Target, a bacterial addiction module toxin of the HicA family: MGRVGPLSSKEIELILTSKGFSLARQKGSHRVFRNNNGNIVVVPQSKSIPPGTIASIIRQSNLPRSLFESPQP

Starting binder, a nanobody (VHH) of 120 residues: QVQLQESGGGSVQAGGSLRLSCVASGSTSDIVFMDWYRQAPGKQRELVAGIDTDGTAIYGDFVKGRFTISRDNAKNTVYLQMDSLKPEDTAVYYCAAYELSDDGYIRTYWGHGTQVTVSS

Predicted structure:
């Protein structure tokens, strides 16, 4: 049902922070988030992050894919 | 390239203290943070502590104030002060360093590890 569609970096970062990640570092257009389990997620700063990049973020975060899914019309 | 060398491991009685050091050498200017991990036999590697270049630290949940990570930027060295050691802390302790490229790729470097043994 849910599809990983484009999300903004702001939307992705809100999901990450709601699930225990904190901003650890920023370099250029990339922000690095970490949790206390050692997961590291790099979020490029963009108004629209493509699904392939979001899939990589999901893998890095070890969070459920459903948190990043949107309802299909 | 970055090379990491751990030192300071050894054997200690429960309740004792050790200080681990990790020296980074090579092309270190793009390292964004450095961590200590540990791995006991038959267990998964777990985060002990991490520190970024401005000195902000994170700790694994099991640390509970017993360990303190610190950094000396002039020496490219990170320390782990381990106090109130328990037999459960027995493990190989690894230093890790994380390089962030301009295109957003994280490269991870690992040291060879240093053994910590805590006897009861």
């Amino acid at each position: 049902m849910g599809r990983v569609g484009p999300l903004s970096s702001k939307e992705i970062e809100l999901i990450l922070t709601s699930k225990g990640f904190s901003l650890a570092r920023q370099k250029g257009s990339h922000r690095v988030f970490r949790n206390n389990n050692g997961n590291i997620v790099v979020v490029p700063q963009s108004k629209s992050i493509p699904p392939g990049t979001i899939a990589s973020i999901i893998r890095q975060s070890n969070l459920p894919r459903s948190l990043f899914e949107s309802p299909q019309p | 390239q970055v090379q990491l060398q751990e030192s300071g491991g050894g054997s200690v009685q429960a309740g004792g203290s050790l200080r681990l050091s990790c020296v980074a050498s090579g092309s270190t200017s793009d390292i964004v943070f450095m961590d200590w991990y540990r791995q006991a036999p038959g267990k998964q590697r777990e985060l002990v502590a991490g520190i970024d270049t401005d000195g902000t630290a994170i700790y694994g949940d099991f640390v509970k104030g017993r360990f303190t990570i610190s950094r000396d930027n002039a020496k490219n060295t990170v320390y782990l002060q381990m106090d109130s050691l328990k037999p459960e802390d027995t493990a190989v302790y690894y230093c890790a360093a994380y390089e962030l490229s301009d295109d957003g790729y994280i490269r991870t470097y690992w040291g060879h590890g240093t053994q910590v043994t805590v006897s009861s």

The site lay mostly on the target's strands, at A24, R25, K27, H30, V32, R34, N35, G38, I40 and V42, with N36 and N37 in a loop. It combined three basic side chains with a small hydrophobic patch. In the starting complex, binder D30 and D102 formed salt bridges with target K27, binder D35 paired with target R34, and binder F33 lay across target V32, R34 and I40. From the framework, binder Y37 hydrogen-bonded to the backbone of target G38, while binder L47 rested against the neighbouring loop.

All structures were computed rather than measured, and every verdict on binding is a prediction. Each round made one or more replacements in the working design, the best binder found up to that point, and was compared with it. Residues are numbered sequentially along each chain, not by an antibody numbering scheme.

## Round 1: I106L

Binder I106, in CDR3, lay against target V42. Replacing it with leucine gave a design that was predicted to bind better, and I106L entered the working design. The leucine touched target I40 as well as V42. The two side chains are equal in size, but leucine branches further from the backbone, which probably let it reach more of the hydrophobic patch.

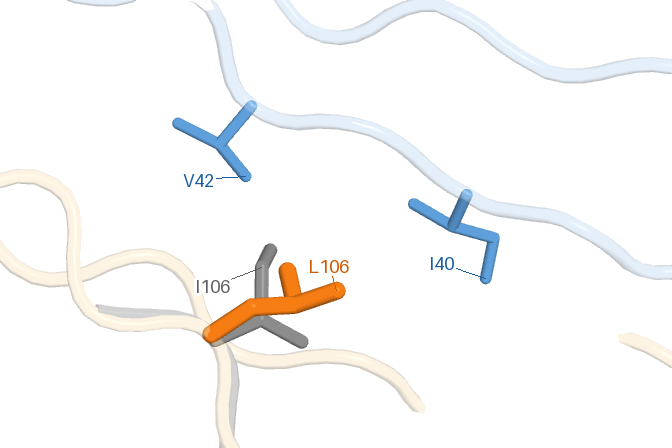
I106L beside target I40 and V42, with the old side chain in gray, the new one in orange and target residues in blue. Only one of the repeated predictions is pictured each time, with dashes for its possible hydrogen bonds; the text follows the consensus of the predictions, so the two can differ.

## Round 2: D52F

D52F put an aromatic ring in place of a CDR2 aspartate that formed a salt bridge with target R25. The modelled interaction became weaker, and the aspartate was kept. The phenylalanine lay against target A24, R25 and R34, so it did find a surface to cover. Between two arginines, however, that contact was apparently worth less than a negative charge.

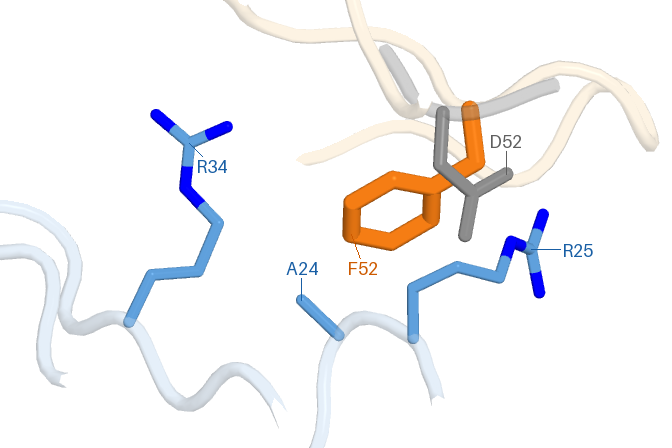
D52F with target A24, R25 and R34.

## Round 3: G104H

Binder G104, in CDR3, only grazed target H30 and V42. With histidine there, the design was predicted to bind much worse and was set aside. The new ring pressed against target H30, while binder L100 lost its contact with target V32. This suggests that the added bulk, or the loss of glycine's backbone freedom, shifted the loop.

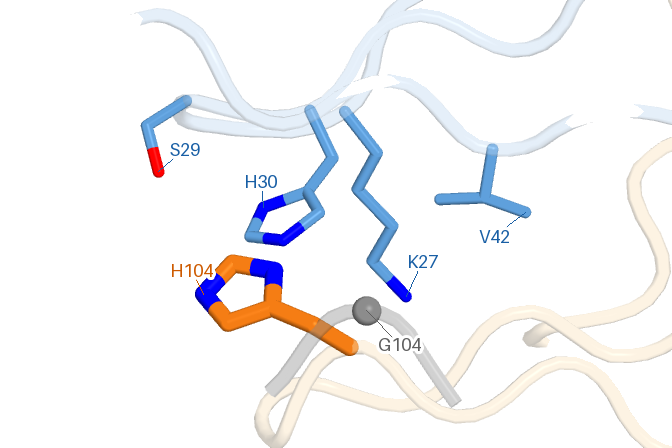
G104H with target K27, S29, H30 and V42.

## Round 4: Y98H

Y98H substituted a smaller ring for the CDR3 tyrosine resting on target I40. This strengthened the modelled interaction, and the working design now carried I106L+Y98H. The histidine still touched I40 and gained no new partner, so the contacts do not explain the improvement. A more compact ring may simply have been easier to accommodate.

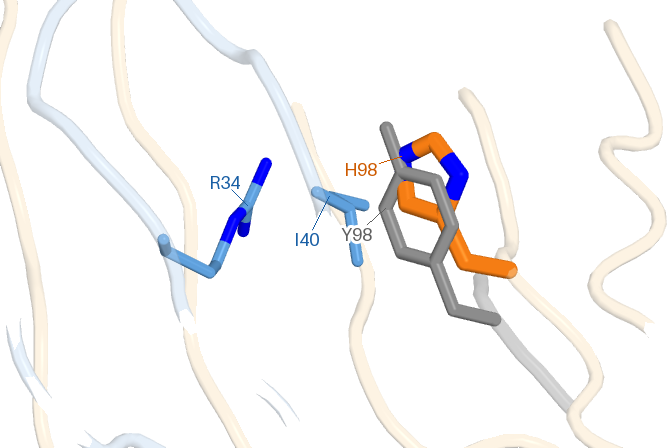
Y98H with target R34 and I40.

## Round 5: Y59M+S101A

Two peripheral binder residues were replaced together: Y59 in CDR2, which brushed target N36, and S101 in CDR3, which brushed target K27. Predicted binding was essentially unchanged, and neither replacement was adopted. Methionine and alanine made the same faint contacts as their predecessors. Most likely neither original side chain contributed much, although opposing effects could have cancelled.

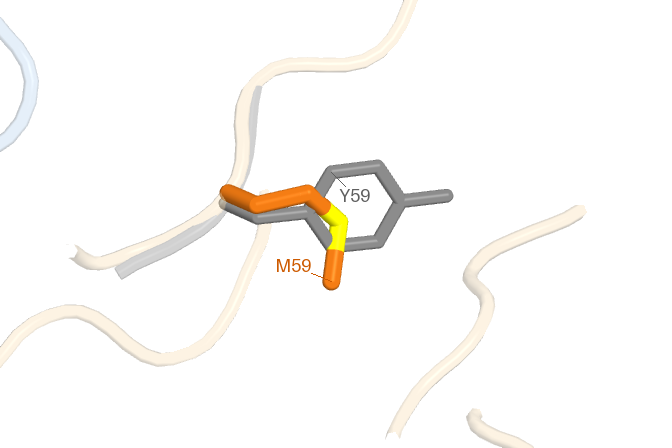
Y59M, with no target residue near enough to be drawn.

## Round 6: D35W

Binder D35, in CDR1, formed a salt bridge with target R34. When it became tryptophan, the design was predicted to bind far worse, and D35 stayed. The variant could not be placed on the target with confidence, so no new contacts could be assigned. The replacement both removed a charge and introduced a very large ring, and this round could not separate the two effects.

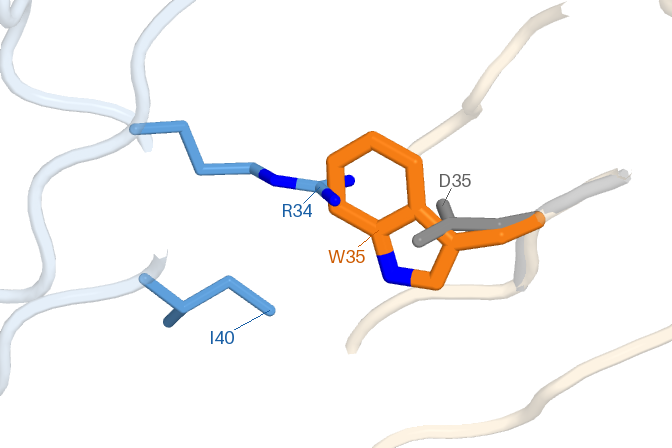
D35W, laid onto the earlier design's pose, with target R34 and I40.

## Round 7: G50D

G50D added an acidic side chain in CDR2, where the glycine made only slight contact with target R34. The modelled interaction weakened sharply, and the replacement was dropped. No reliable arrangement of the complex emerged. An aspartate near an arginine might seem attractive, but there may have been no room for it, and binder D35 already supplied a countercharge to R34.

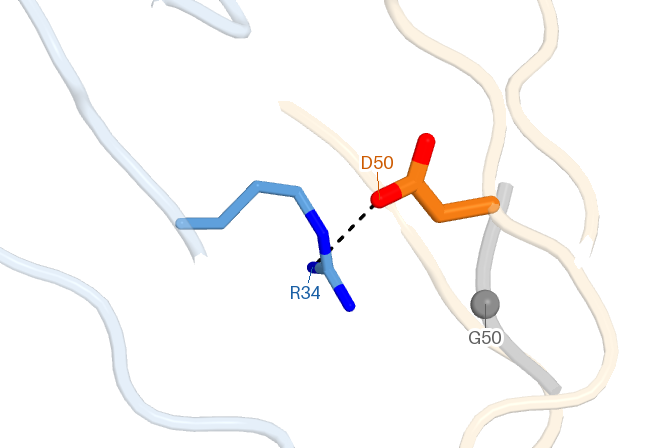
G50D with target R34.

## Round 8: L100Y

Binder L100, in CDR3, made a backbone hydrogen bond to target K27 and lay against K27 and V42. The tyrosine variant was predicted to bind much worse, leaving leucine in the working design. Tyrosine preserved all of those contacts and also touched target H30, to which it formed a hydrogen bond. The contacts therefore do not account for the loss, though the larger, more rigid side chain may have strained the fit.

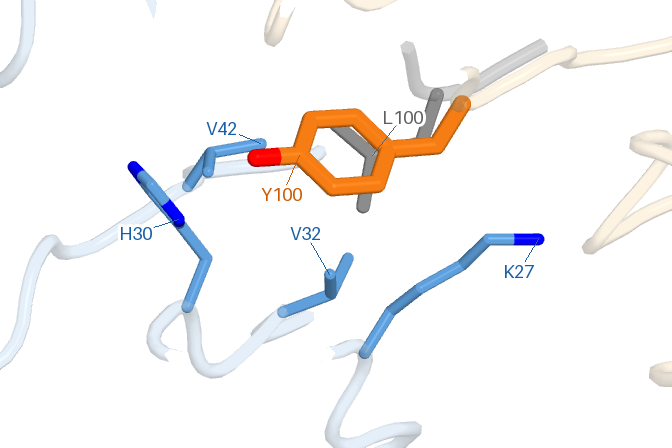
L100Y with target K27, H30, V32 and V42.

## Round 9: D102N

D102N neutralised a CDR3 aspartate that, in the working design's model, only skimmed target K27 and H30. The modelled interaction held about level, and the aspartate remained. Asparagine sat just as loosely beside the same two residues. The salt bridge seen here in the starting complex thus appeared to be intermittent, and the charge dispensable.

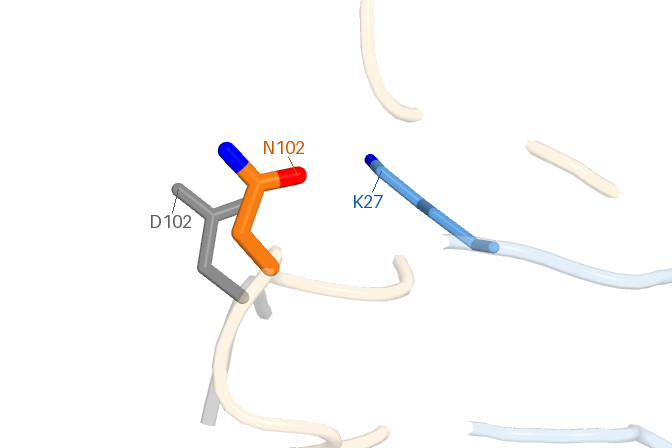
D102N with target K27.

## Round 10: F33Q+G104I

Binder F33, in CDR1, spanned target A24, R25, V32, R34 and I40, whereas binder G104 lay at the margin of target H30 and V42. Changing them to glutamine and isoleucine gave a design predicted to bind far worse, which was discarded. Its position on the target was uncertain. Losing the broad aromatic contact was a plausible cause, but a side chain at position 104 had already proved costly, so the blame could not be divided.

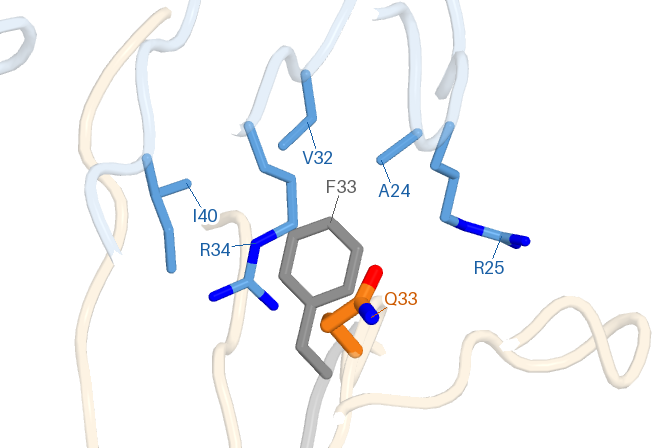
F33Q with target A24, R25, V32, R34 and I40.

## Round 11: F33K+G104M

The same binder positions, the phenylalanine at the centre of the site and the glycine near target H30 and V42, next received lysine and methionine. Again the modelled interaction became much weaker, and both original residues were retained. The prediction yielded no trustworthy complex. Lysine would bring a positive charge close to target R25 and R34, and methionine could crowd CDR3, but neither effect was isolated.

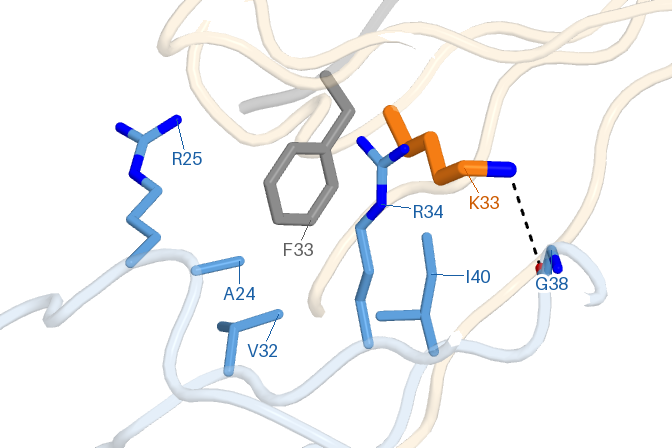
F33K with target A24, R25, V32, R34, G38 and I40.

## Round 12: Y59S

Y59S removed the ring from the binder residue that lightly touched target N36. The variant was predicted to bind about as well as the working design and was not taken up. Serine kept the same marginal contact. Together with the earlier methionine variant, this suggested that the target was largely indifferent to the side chain here.

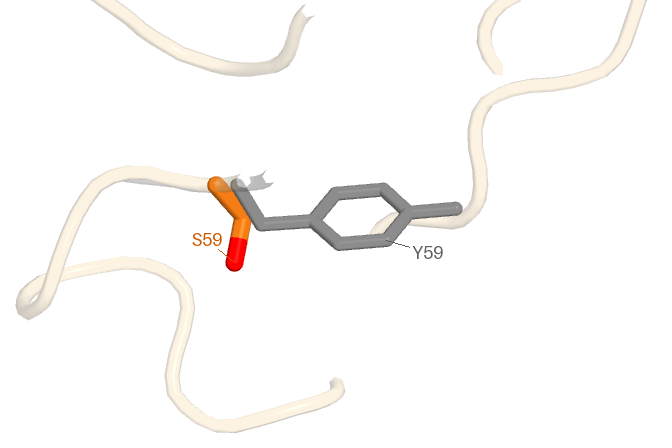
Y59S, with no target residue within drawing range.

## Round 13: D35W+Y59N

This round replaced binder D35, the salt-bridge partner of target R34, with tryptophan, and binder Y59, on the fringe of target N36, with asparagine. A large fall in predicted binding followed, and the pair was rejected. The binding geometry could not be established. D35W alone had behaved the same way and was sufficient to explain the result, which Y59N did not rescue.

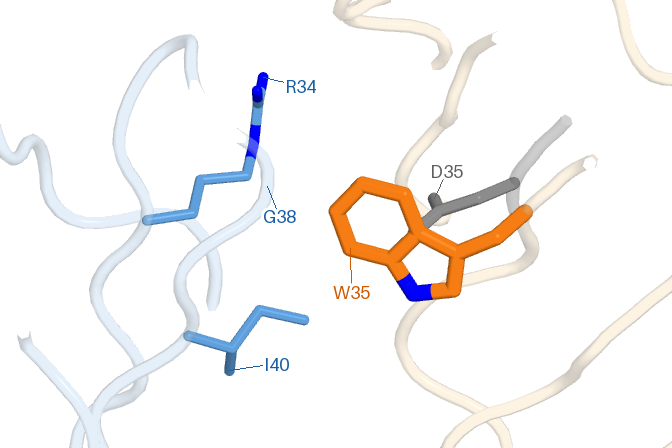
D35W with target R34, G38 and I40.

## Round 14: D35N+I58V

Both replaced binder residues engaged target R34, D35 through its charge and I58, in CDR2, through nonpolar contact. Although each change was conservative, the design was predicted to bind much worse and was not kept. Valine still lay against R34, but the asparagine merely grazed target R34 and I40. The missing salt bridge was the likelier cause, though the shorter valine might also have contributed.

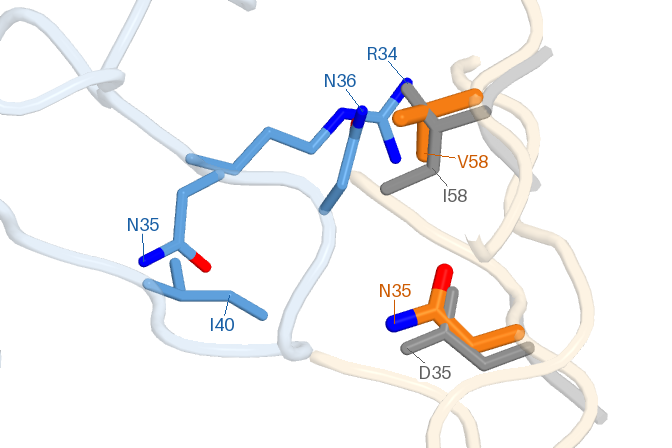
I58V+D35N with target R34, N35, N36 and I40.

## Round 15: D35N+D52E

Here D35N, at the residue paired with target R34, was combined with a lengthening of binder D52, which in the working design's model now only brushed target A24. The modelled interaction was greatly weakened, so the working design stood. The glutamate lay against A24 and formed its own salt bridge with R34, while the asparagine retained just a faint contact with target I40. A bridge to the same arginine from another position apparently could not stand in for the original.

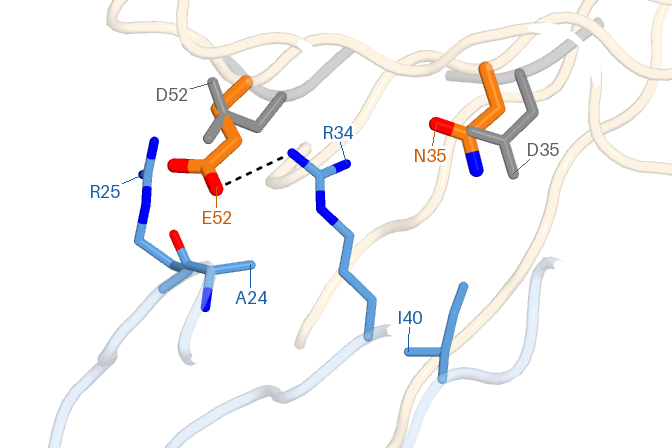
D52E+D35N with target A24, R25, R34 and I40.

## Round 16: I58S

I58S put a small polar residue in place of the isoleucine that rested against target R34. It was predicted to bind worse, and the isoleucine stayed. Serine made no lasting contact with the target. Elsewhere, binder L47 lost touch with target N36, and binder D54 gained a salt bridge with target R25. That gain evidently fell short, probably because the isoleucine had covered the arginine's hydrocarbon stem and helped to seat this side of the binder.

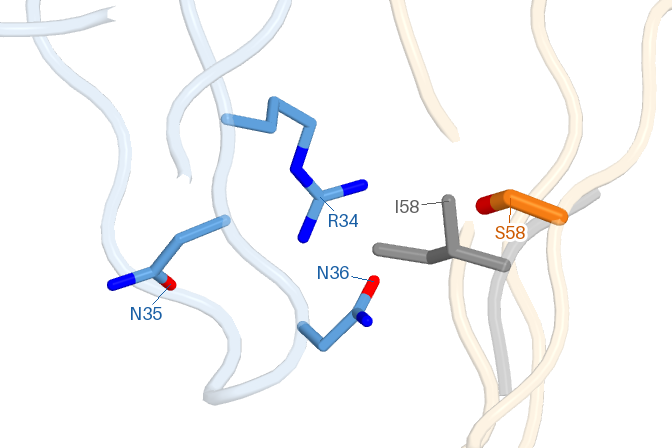
I58S with target R34, N35 and N36.

## Round 17: D35N

D35N was now made alone, at the binder aspartate that bridged to target R34. The modelled interaction became far weaker, and the aspartate was retained. Asparagine made only glancing contact with target R34 and I40, and a new salt bridge between binder D54 and target R25 did not compensate. Because asparagine is almost the same size as aspartate, the result pointed to the charge itself. This replacement was also enough to account for the losses in rounds 14 and 15.

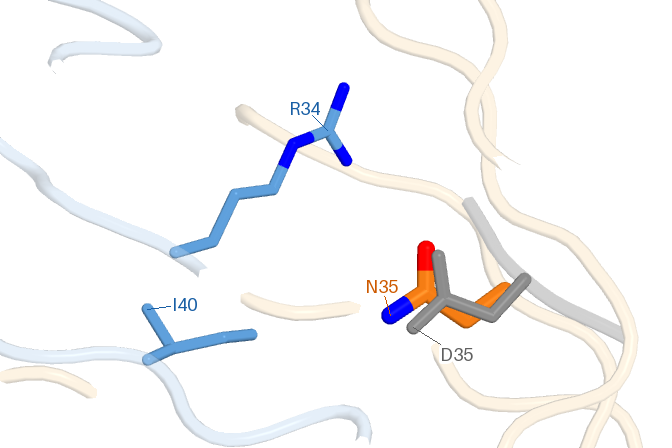
D35N with target R34 and I40.

## Round 18: G104Q

G104Q placed a flexible polar side chain on the CDR3 glycine that skirted target H30 and V42. The variant was predicted to bind worse and was passed over, although the penalty was smaller than with histidine. Glutamine likewise settled against H30. Both single replacements thus added contact while lowering predicted binding, consistent with a position that needed little bulk or a backbone shape suited to glycine.

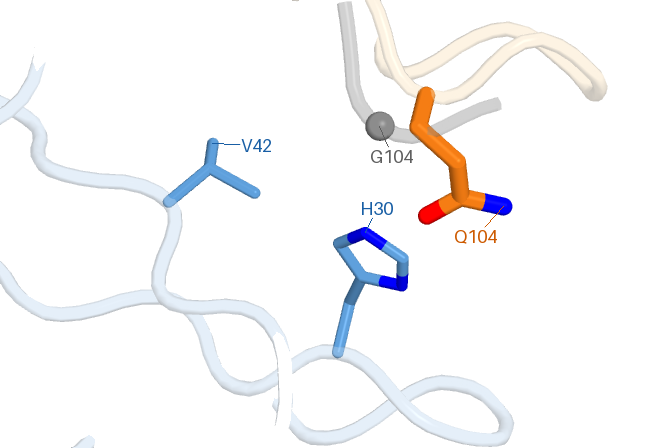
G104Q with target H30 and V42.

## Round 19: V32I+Y105I

Binder V32, in CDR1, lay against target R25, while binder Y105, in CDR3, had no persistent contact with the target. With isoleucine at both positions, the design was predicted to bind better and became the working design. Binder I32 kept the contact with R25 and also reached target V32, whereas binder I105 remained clear of the target. The extended hydrophobic contact offered the more direct explanation, but the replacements were not tested separately, and an effect of Y105I on the loop could not be excluded.

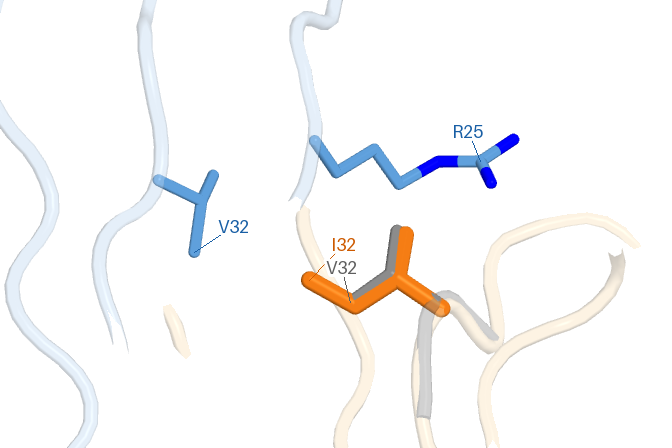
Binder replacement V32I with target R25 and V32.

## The resulting design

The best design overall carried V32I+Y98H+Y105I+I106L. It was predicted to bind far better than the starting nanobody, and its interface was modelled with confidence.

Final sequence: QVQLQESGGGSVQAGGSLRLSCVASGSTSDIIFMDWYRQAPGKQRELVAGIDTDGTAIYGDFVKGRFTISRDNAKNTVYLQMDSLKPEDTAVYYCAAHELSDDGILRTYWGHGTQVTVSS

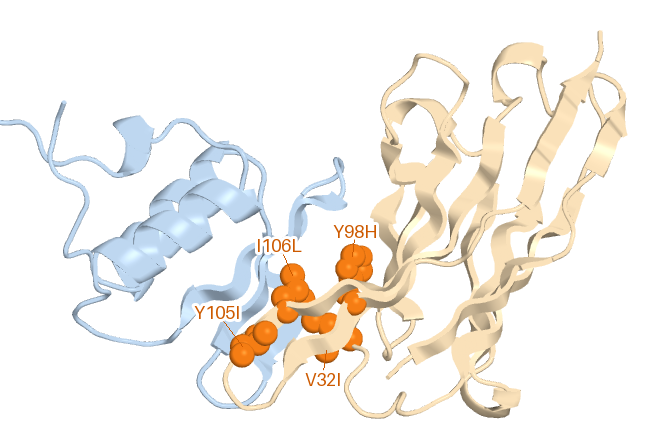
The whole final complex, with the target in pale blue, the binder in pale orange and side chains that differ from the start as orange spheres.

## What the target wants from a binder

The predictions favoured, most clearly, an aspartate at binder position 35 paired with target R34. Nearby, they favoured the hydrophobic I58 against that arginine, glycine over aspartate at position 50, and aspartate over phenylalanine at position 52. Binder F33 covered the centre of the site and appears worth keeping, although it was only ever replaced together with G104.

Around the hydrophobic patch of target V32, I40 and V42, the predictions favoured medium-sized side chains: leucine at binder positions 100 and 106, histidine at 98, and isoleucine at 32, the last supported only in combination with Y105I. Binder D30, Y37, L47 and T53 held target K27, the loop around G38, and R25 in the final model, but were never varied. Binder Y59 and D102 tolerated change, as S101 seemed to, even though D102 again bridged to target K27 in the final complex.

The changes to avoid, on these predictions, were removing the charge at binder position 35, shrinking I58 to serine, and adding bulk near target H30 from binder position 100 or 104. Extra contacts often accompanied weaker predicted binding, and the gains came from modest reshaping around an intact salt bridge to target R34.